Student: A glutamate on a helix of this target, an Undibacterium glutaredoxin family protein, meets both chains of our antibody Fv.

The target is: MNQFTLYSRSYCHLCDDMLQQLLPYQAQYAFEIKVIDLDTEASPELLAIYDELVPVLLGQKEGAEPQQICHYFLDAVKLKAFFDE

The starting antibody is: VH: EVQLVQSGAEVKKPGASVKVSCKASGYNVTDGITHWVRQAPGQGLEWIGGIVPFFDETKYRQKFQGRVTMTADTSTSTVYMELSSLRSEDTAVYYCARRSRIYDPSRGYVFRFVWGQGTLVTVSS VL: DVQVTQSPSSLSASVGDRVTITCRSSQSLDDSMGDSEFSWYLHKPGKAPQLLIYEISNRASGVPDRFSGSGSGTDFTLTISSLQPEDFATYYCMQSLRPVMTFGQGTKVEIK

Predicted starting complex, target first:
């Protein structure tokens, strides 16, 4: 099963928008979403990479390495390319 | 210890280009955003743009669009800013900078802020 | 594009004075997309800028508690409760609509 990780912040409208735009794809595709809130759950490594970039969407095929999909705004072209791989 | 070390001062003629380097240590330049900011004599701070190597993206202030190029070399942990078609008003100190939050067990989330030492670029005929 | 207007452009003050600097943004922080942030910087000639306040009111590491920030919407304030000799510098506000940083024009604080 595909897995998505959404790096987010508290009170983040872009982060909420990205999640809300991703959720309808569950009608057609099987996947889980893990949301990591950098305001409460971050490690030094996560903050160094993602803090200024949130929201950040990573996708992971079962048995594969995570790959970057998009950030700030959901990119439907890249998302569909991830599903079609 | 996170540091940003910039290349040395440059003197250029109008119409030339300048390429300023910003080498990171204690930190991977691939992570986050590296920003470029300048200050001309008697003027305030001015954001030029930023580079996001993780997504292979750049964003420039509109007034610099078409004259500025930012690149990263992850093997040397170095970011570059190139400004072309130089004019006398481009005379300034150029800074690279990075902002991030970090977690400190004794203080909670705090802001880590790192600027390079600055690079003076002088454009004169 | 976001415009940030800072006032005053300069001021003269004595050690021990209370100093207030204001910024007004053309775009409300309350109505932004949650990726907007407001901060204050100190800058001295020959040195890199120093972060003082981030996310409106949080002091950066090593910044004394005489510095405080406040504000909401479009109006933001930096206050120095008791000016010290090392505080003579130029102060900038900055609004980030990530990744874009927009600085105010600066306020030069000089000794009387």
């Amino acid at each position: 099963m595909n897995q998505f990780t959404l790096y987010s912040r508290s009170y983040c409208h872009l982060c909420d928008d990205m999640l809300q735009q991703l959720l309808p794809y569950q009608a057609q595709y099987a996947f889980e979403i893990k949301v990591i809130d950098l305001d409460t759950e971050a490690s030094p490594e996560l903050l160094a990479i993602y803090d200024e970039l949130v929201p950040v969407l990573l996708g992971q095929k079962e048995g594969a390495e995570p790959q970057q999909i998009c950030h700030y705004f959901l990119d439907a072209v890249k998302l569909k390319a991830f599903f079609d791989e | 210890e996170v540091q940003l070390v910039q290349s040395g001062a440059e003197v250029k003629k109008p119409g030339a280009s300048v390429k300023v380097s910003c080498k990171a240590s204690g930190y991977n330049v691939t992570d986050g955003i590296t920003h470029w900011v300048r200050q001309a004599p008697g003027q305030g701070l001015e954001w030029i743009g930023g580079i996001v190597p993780f997504f292979d993206e750049t964003k420039y202030r509109q007034k610099f669009q078409g004259r500025v190029t930012m690149t990263a070399d992850t093997s040397t942990s170095t970011v570059y800013m190139e400004l072309s078609s130089l004019r006398s008003e481009d005379t300034a100190v150029y800074y690279c900078a990075r902002r991030s939050r970090i977690y400190d067990p004794s203080r909670g989330y705090v802001f880590r802020f790192v600027w390079g030492q600055g690079t003076l670029v002088t454009v004169s005929s | 594009d976001v415009q940030v207007t800072q006032s005053p452009s300069s001021l003269s003050a004595s050690v021990g004075d209370r100093v207030t600097i204001t910024c007004r943004s053309s775009q409300s922080l309350d109505d932004s997309m949650g990726d907007s942030e407001f901060s204050w910087y100190l800058h001295k000639p020959g040195k890199a800028p120093q972060l003082l306040i981030y996310e409106i009111s949080n002091r950066a590491s090593g910044v004394p508690d005489r510095f405080s920030g406040s504000g909401s919407g479009t109006d933001f304030t930096l206050t120095i409760s008791s000016l010290q000799p090392e505080d003579f510098a130029t102060y900038y506000c900055m609004q980030s609509l990530r990744p874009v940083m927009t600085f105010g024009q600066g306020t030069k604080v000089e000794i009387k």

How is that glutamate held?

Tutor: Target E52 forms a salt bridge with HC R99 and lies against HC I33 and LC R98. HC and LC mark the antibody's heavy and light chains, each numbered sequentially; unprefixed residues are the target's. All structures and binding effects here are a prediction model's presumably sensible guesses, not measurements.

Student: With the start as our reference, what do HC R101L and LC P99I do?

Tutor: The mutant is predicted to bind far worse, with no reliable placement. Leucine cannot keep HC R101's salt bridges to D39 and D51, a plausible cost, though LC P99 beside Y72 changes too.

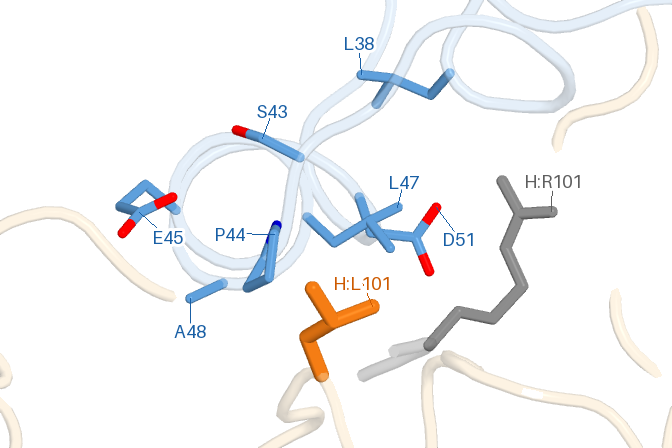
HC R101L overlaid on the reference pose near L47 and D51, with the old side chain gray, the new orange and target residues blue. The close-ups each come from a single predicted structure, whose polar contacts are dashed; the text counts only contacts that most of the models share.

Student: What about HC G32D, F55L and Y109F with LC G34D?

Tutor: It ranks far worse, and its position is uncertain. HC F55 loses the ring lying against L53, V56 and H71, HC Y109 loses the hydroxyl suited to bonding A42's backbone, and both glycines acquire charge. Any could contribute.

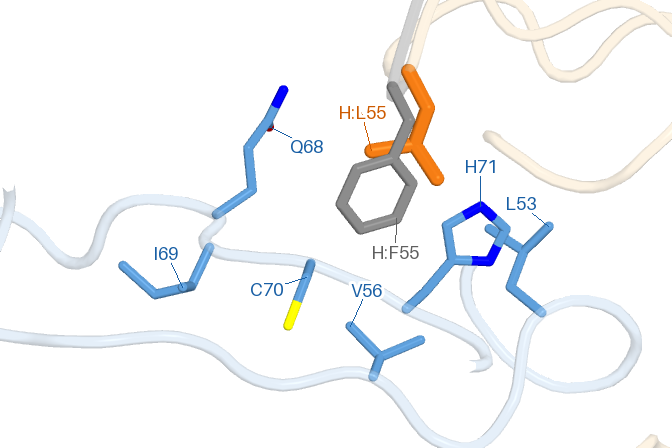
HC F55L overlaid on the reference pose near L53, V56 and H71.

Student: And HC Y103R alone?

Tutor: That is predicted to be strongly deleterious. The tyrosine only grazes L47, and the mutant has no dependable pose, so the contacts don't explain it.

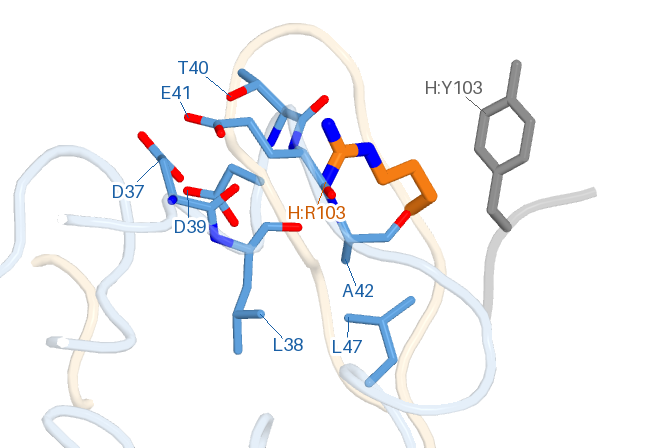
HC Y103R overlaid on the reference pose near D39 and L47.

Student: How do HC G32D and R98Y fare with LC S32K and P99W?

Tutor: By the model, binding is much less likely, and the placement is unresolved. In the reference, HC G32 and HC R98 hydrogen-bond to the backbones of I49 and A48. Disturbing that helix contact may hurt, as may extra bulk near H13 and Y72.

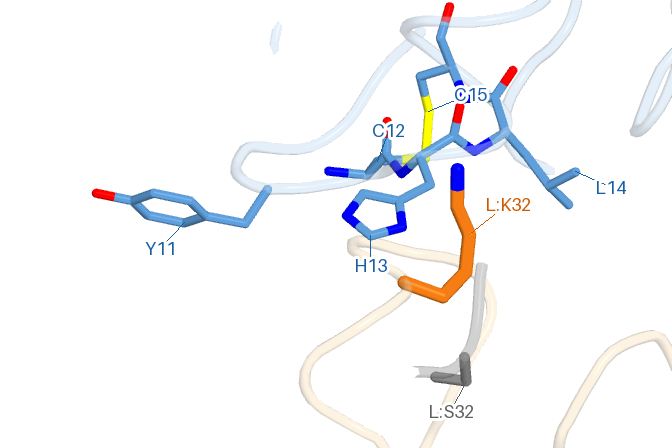
LC S32K overlaid on the reference pose near H13 and L14.

Student: What does HC F54R do?

Tutor: It is predicted to bind better and becomes the reference. This CDR-H2 position keeps its backbone hydrogen bond to Q68, trades contact with Y50 for I49, and adds a side-chain hydrogen bond to Q68. Arginine probably suits the spot by combining a long stem for packing with a polar tip.

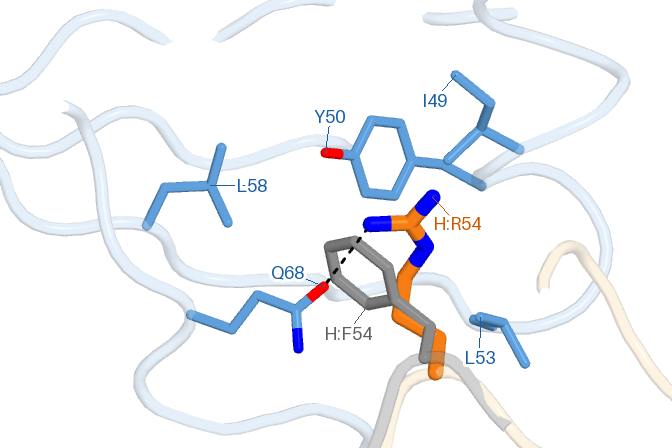
HC F54R with I49, Y50 and Q68.

Student: Suppose we add HC Y103L and R112I with LC M33D and V100P?

Tutor: That ranks far worse, without a settled pose. Only LC M33 has a steady target contact beforehand, with L14. Proline might distort CDR-L3, but the mutations can't be separated.

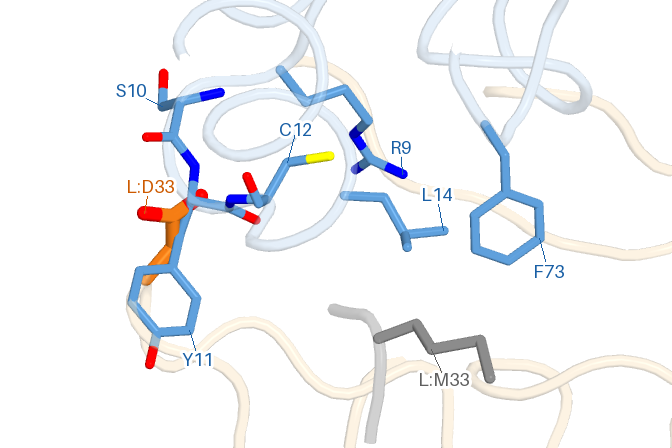
LC M33D overlaid on the reference pose near C12 and L14.

Student: And HC F55N with LC M33Y, R98V and P99M?

Tutor: Predicted binding is far worse, and no clear arrangement emerges. Asparagine would cover less of HC F55's largely hydrophobic patch, while valine cannot reproduce LC R98's hydrogen bonds to the D51 and E52 backbones. Both are possible causes.

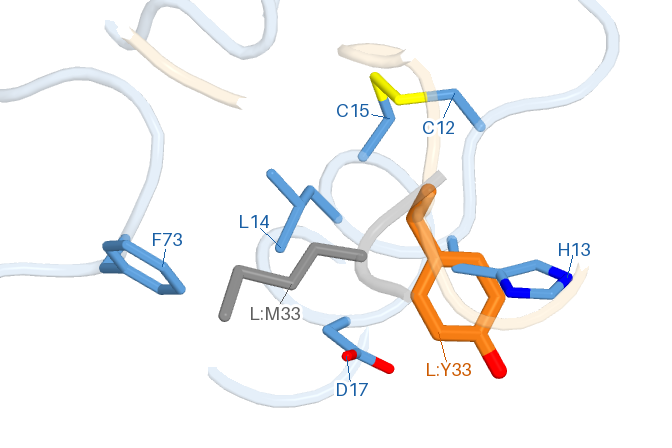
LC M33Y overlaid on the reference pose near H13, L14 and F73.

Student: What of HC D31V, G32L and F111Y with LC G34T?

Tutor: Together they are predicted to be highly deleterious. The glycines skirt the target, HC G32 near I49 and LC G34 near C12. Larger residues might crowd these spots or reshape the loops, though there is no trustworthy pose to check.

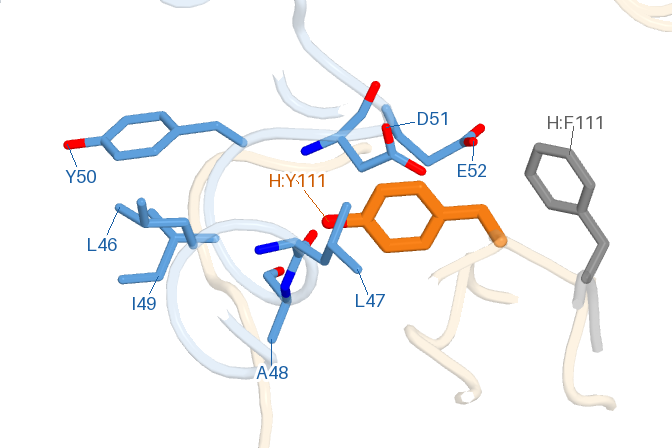
HC F111Y overlaid on the reference pose near D51 and E52.

Student: What happens with HC R101K?

Tutor: It ranks far worse. Lysine keeps the D39 salt bridge and remains near the like-charged R9, but loses the D51 bridge and the packing against L47 and D51. LC R98 also loses its bond to D51's backbone. Charge alone seems insufficient: arginine's broad guanidinium can span both aspartates.

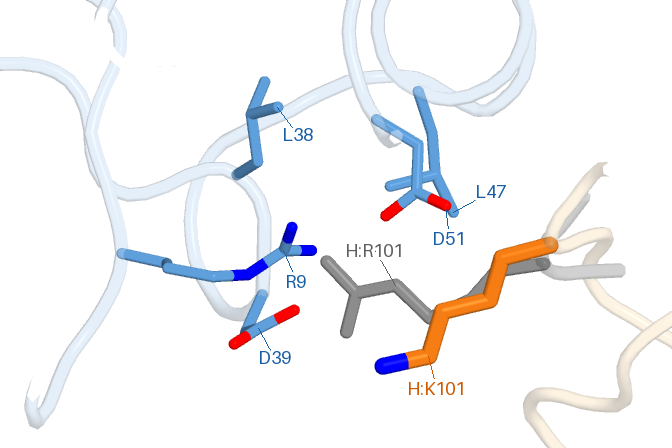
HC R101K with R9, D39 and D51.

Student: How about HC Y109L and R112I with LC M33D and P99Y?

Tutor: The set is predicted to be beneficial, giving a new reference. HC L109 rests against D39, giving up tyrosine's contacts with A42 and L47, while HC I112 has no steady partner. LC D33 hydrogen-bonds to H13 instead of L14, and LC Y99 keeps the Y72 contact. LC R98 shifts from E52 toward L14 and F73, away from R9, possibly easing repulsion. No single mutation can take the credit.

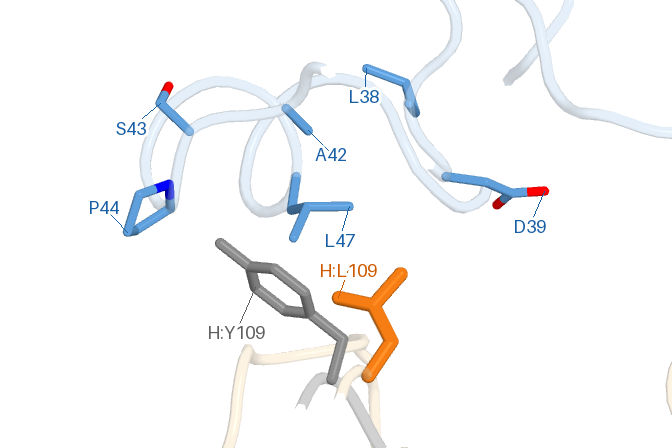
HC Y109L with D39, A42 and L47.

Student: From there, what do HC D31I, I33Y, F55W and L109N do?

Tutor: They make binding much less likely, by the model, which cannot place the mutant reliably. HC I33 and HC F55 both sit against L53, so enlarging them may overfill that region.

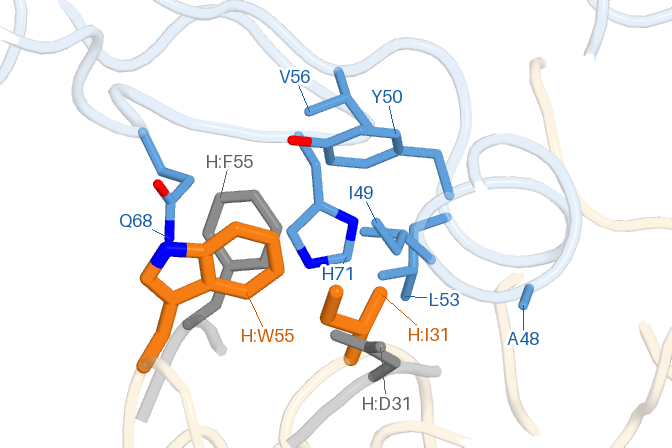
HC F55W and D31I overlaid on the reference pose near I49, L53 and H71.

Student: And HC R98Y with LC D35L?

Tutor: The pair ranks far worse, with no convincing pose. HC R98 bonds to A48's backbone in the reference, and LC D35 touches L14. Both mutants carrying HC R98Y fare badly, which suggests the arginine matters without isolating it.

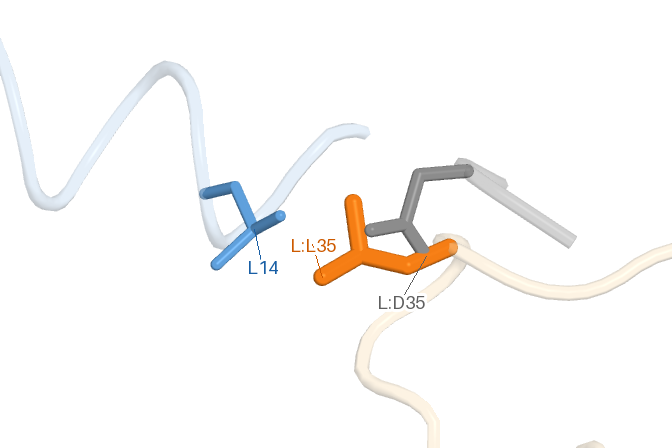
LC D35L overlaid on the reference pose near L14.

Student: What about HC R54K and R101H with LC G34S and Y99H?

Tutor: This mutant is predicted to bind far worse, and its placement is unclear. Histidine is short and mostly uncharged, so it probably cannot bridge D39 and D51 as HC R101 does. The changes beside Q68 and Y72 may also count.

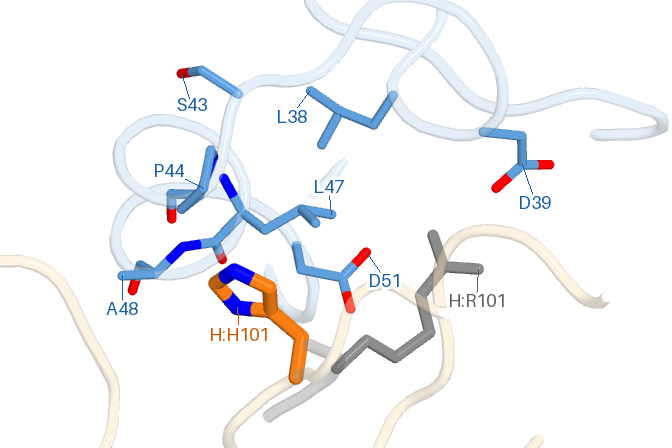
HC R101H overlaid on the reference pose near D39 and D51.

Student: And HC Y103R with LC D33M?

Tutor: It ranks better and becomes the reference. Where tyrosine has no steady contact, HC R103 hydrogen-bonds to the backbones of L38, D39 and A42, a loop whose carbonyls suit arginine's donors. The restored LC M33 gives up the H13 bond and only brushes the target. HC Y103R alone ranks far worse in the starting antibody, so its effect apparently depends on the other residues present.

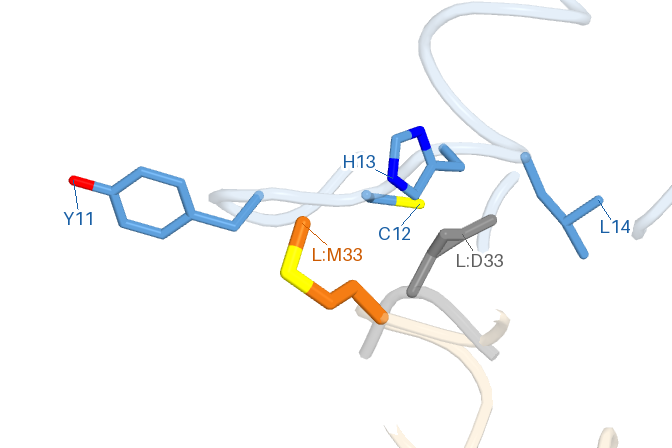
LC D33M with Y11, C12 and H13.

Student: What comes of HC F55M, R101H and F111I with LC Y99L?

Tutor: They are predicted to be strongly deleterious, leaving the pose undetermined. Likely costs are the HC R101 salt bridges and the rings of HC F55 and LC Y99, which both meet L53.

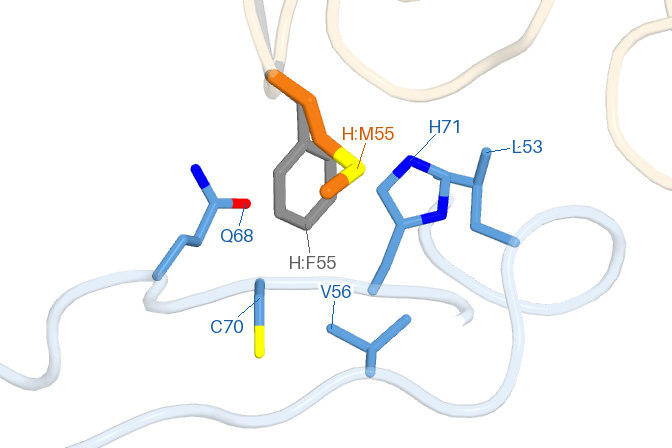
HC F55M overlaid on the reference pose near L53, V56 and C70.

Student: And HC D31S, V52N and L109Y with LC M33D?

Tutor: It ranks far worse, and the pose shifts. HC S31 and HC N52 make only glancing contacts in place of packing against I49 and L53, HC I33 leaves L53, and HC R98 loses A48. LC D33 approaches the like-charged D17. New backbone hydrogen bonds, including HC Y109 to R9, apparently don't compensate.

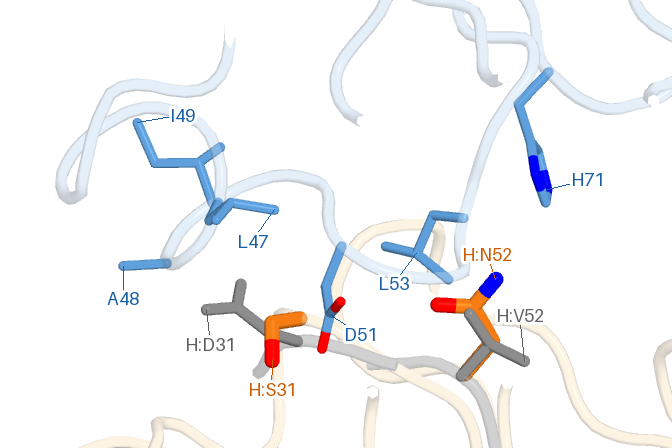
HC D31S and V52N near I49, L53 and H71, with the reference overlaid on the new pose.

Student: Which design ranks best overall?

Tutor: The one carrying HC F54R, Y103R, Y109L and R112I with LC P99Y. It is predicted to bind far better than the start, with a confidently modelled interface.

Its sequence is: VH: EVQLVQSGAEVKKPGASVKVSCKASGYNVTDGITHWVRQAPGQGLEWIGGIVPRFDETKYRQKFQGRVTMTADTSTSTVYMELSSLRSEDTAVYYCARRSRIRDPSRGLVFIFVWGQGTLVTVSS VL: DVQVTQSPSSLSASVGDRVTITCRSSQSLDDSMGDSEFSWYLHKPGKAPQLLIYEISNRASGVPDRFSGSGSGTDFTLTISSLQPEDFATYYCMQSLRYVMTFGQGTKVEIK

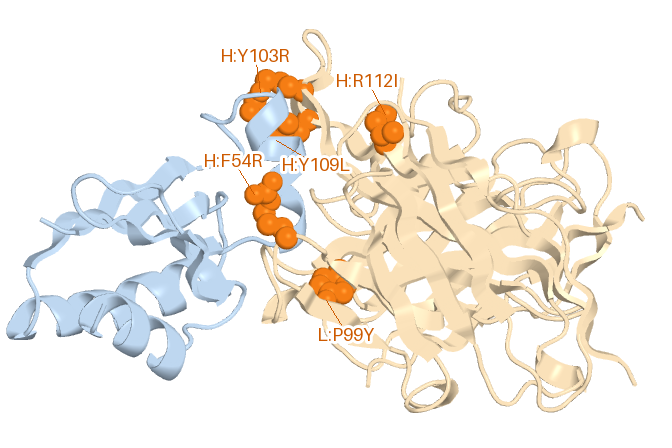
The final complex, target pale blue and antibody pale orange, with side chains differing from the start as orange spheres.

Student: So what does this target want from a binder?

Tutor: The predictions favor arginines facing its acidic side chains and exposed backbone: HC R101 across D39 and D51, HC R99 at E52, HC R98 at A48 and, in this background, HC R103 along the D39 loop. They also favor HC R54 beside I49 and Q68. Around L53 they favor hydrophobic cover from HC I33, V52 and F55, with LC Y99 and LC R98 against Y72.

Single mutations support HC R101 and HC R54 most directly; the rest is inferred from contacts and combined changes. The predictions argue against shortening HC R101, even to lysine, and more tentatively against replacing HC F55 or HC R98, or adding side chains at HC G32 and LC G34.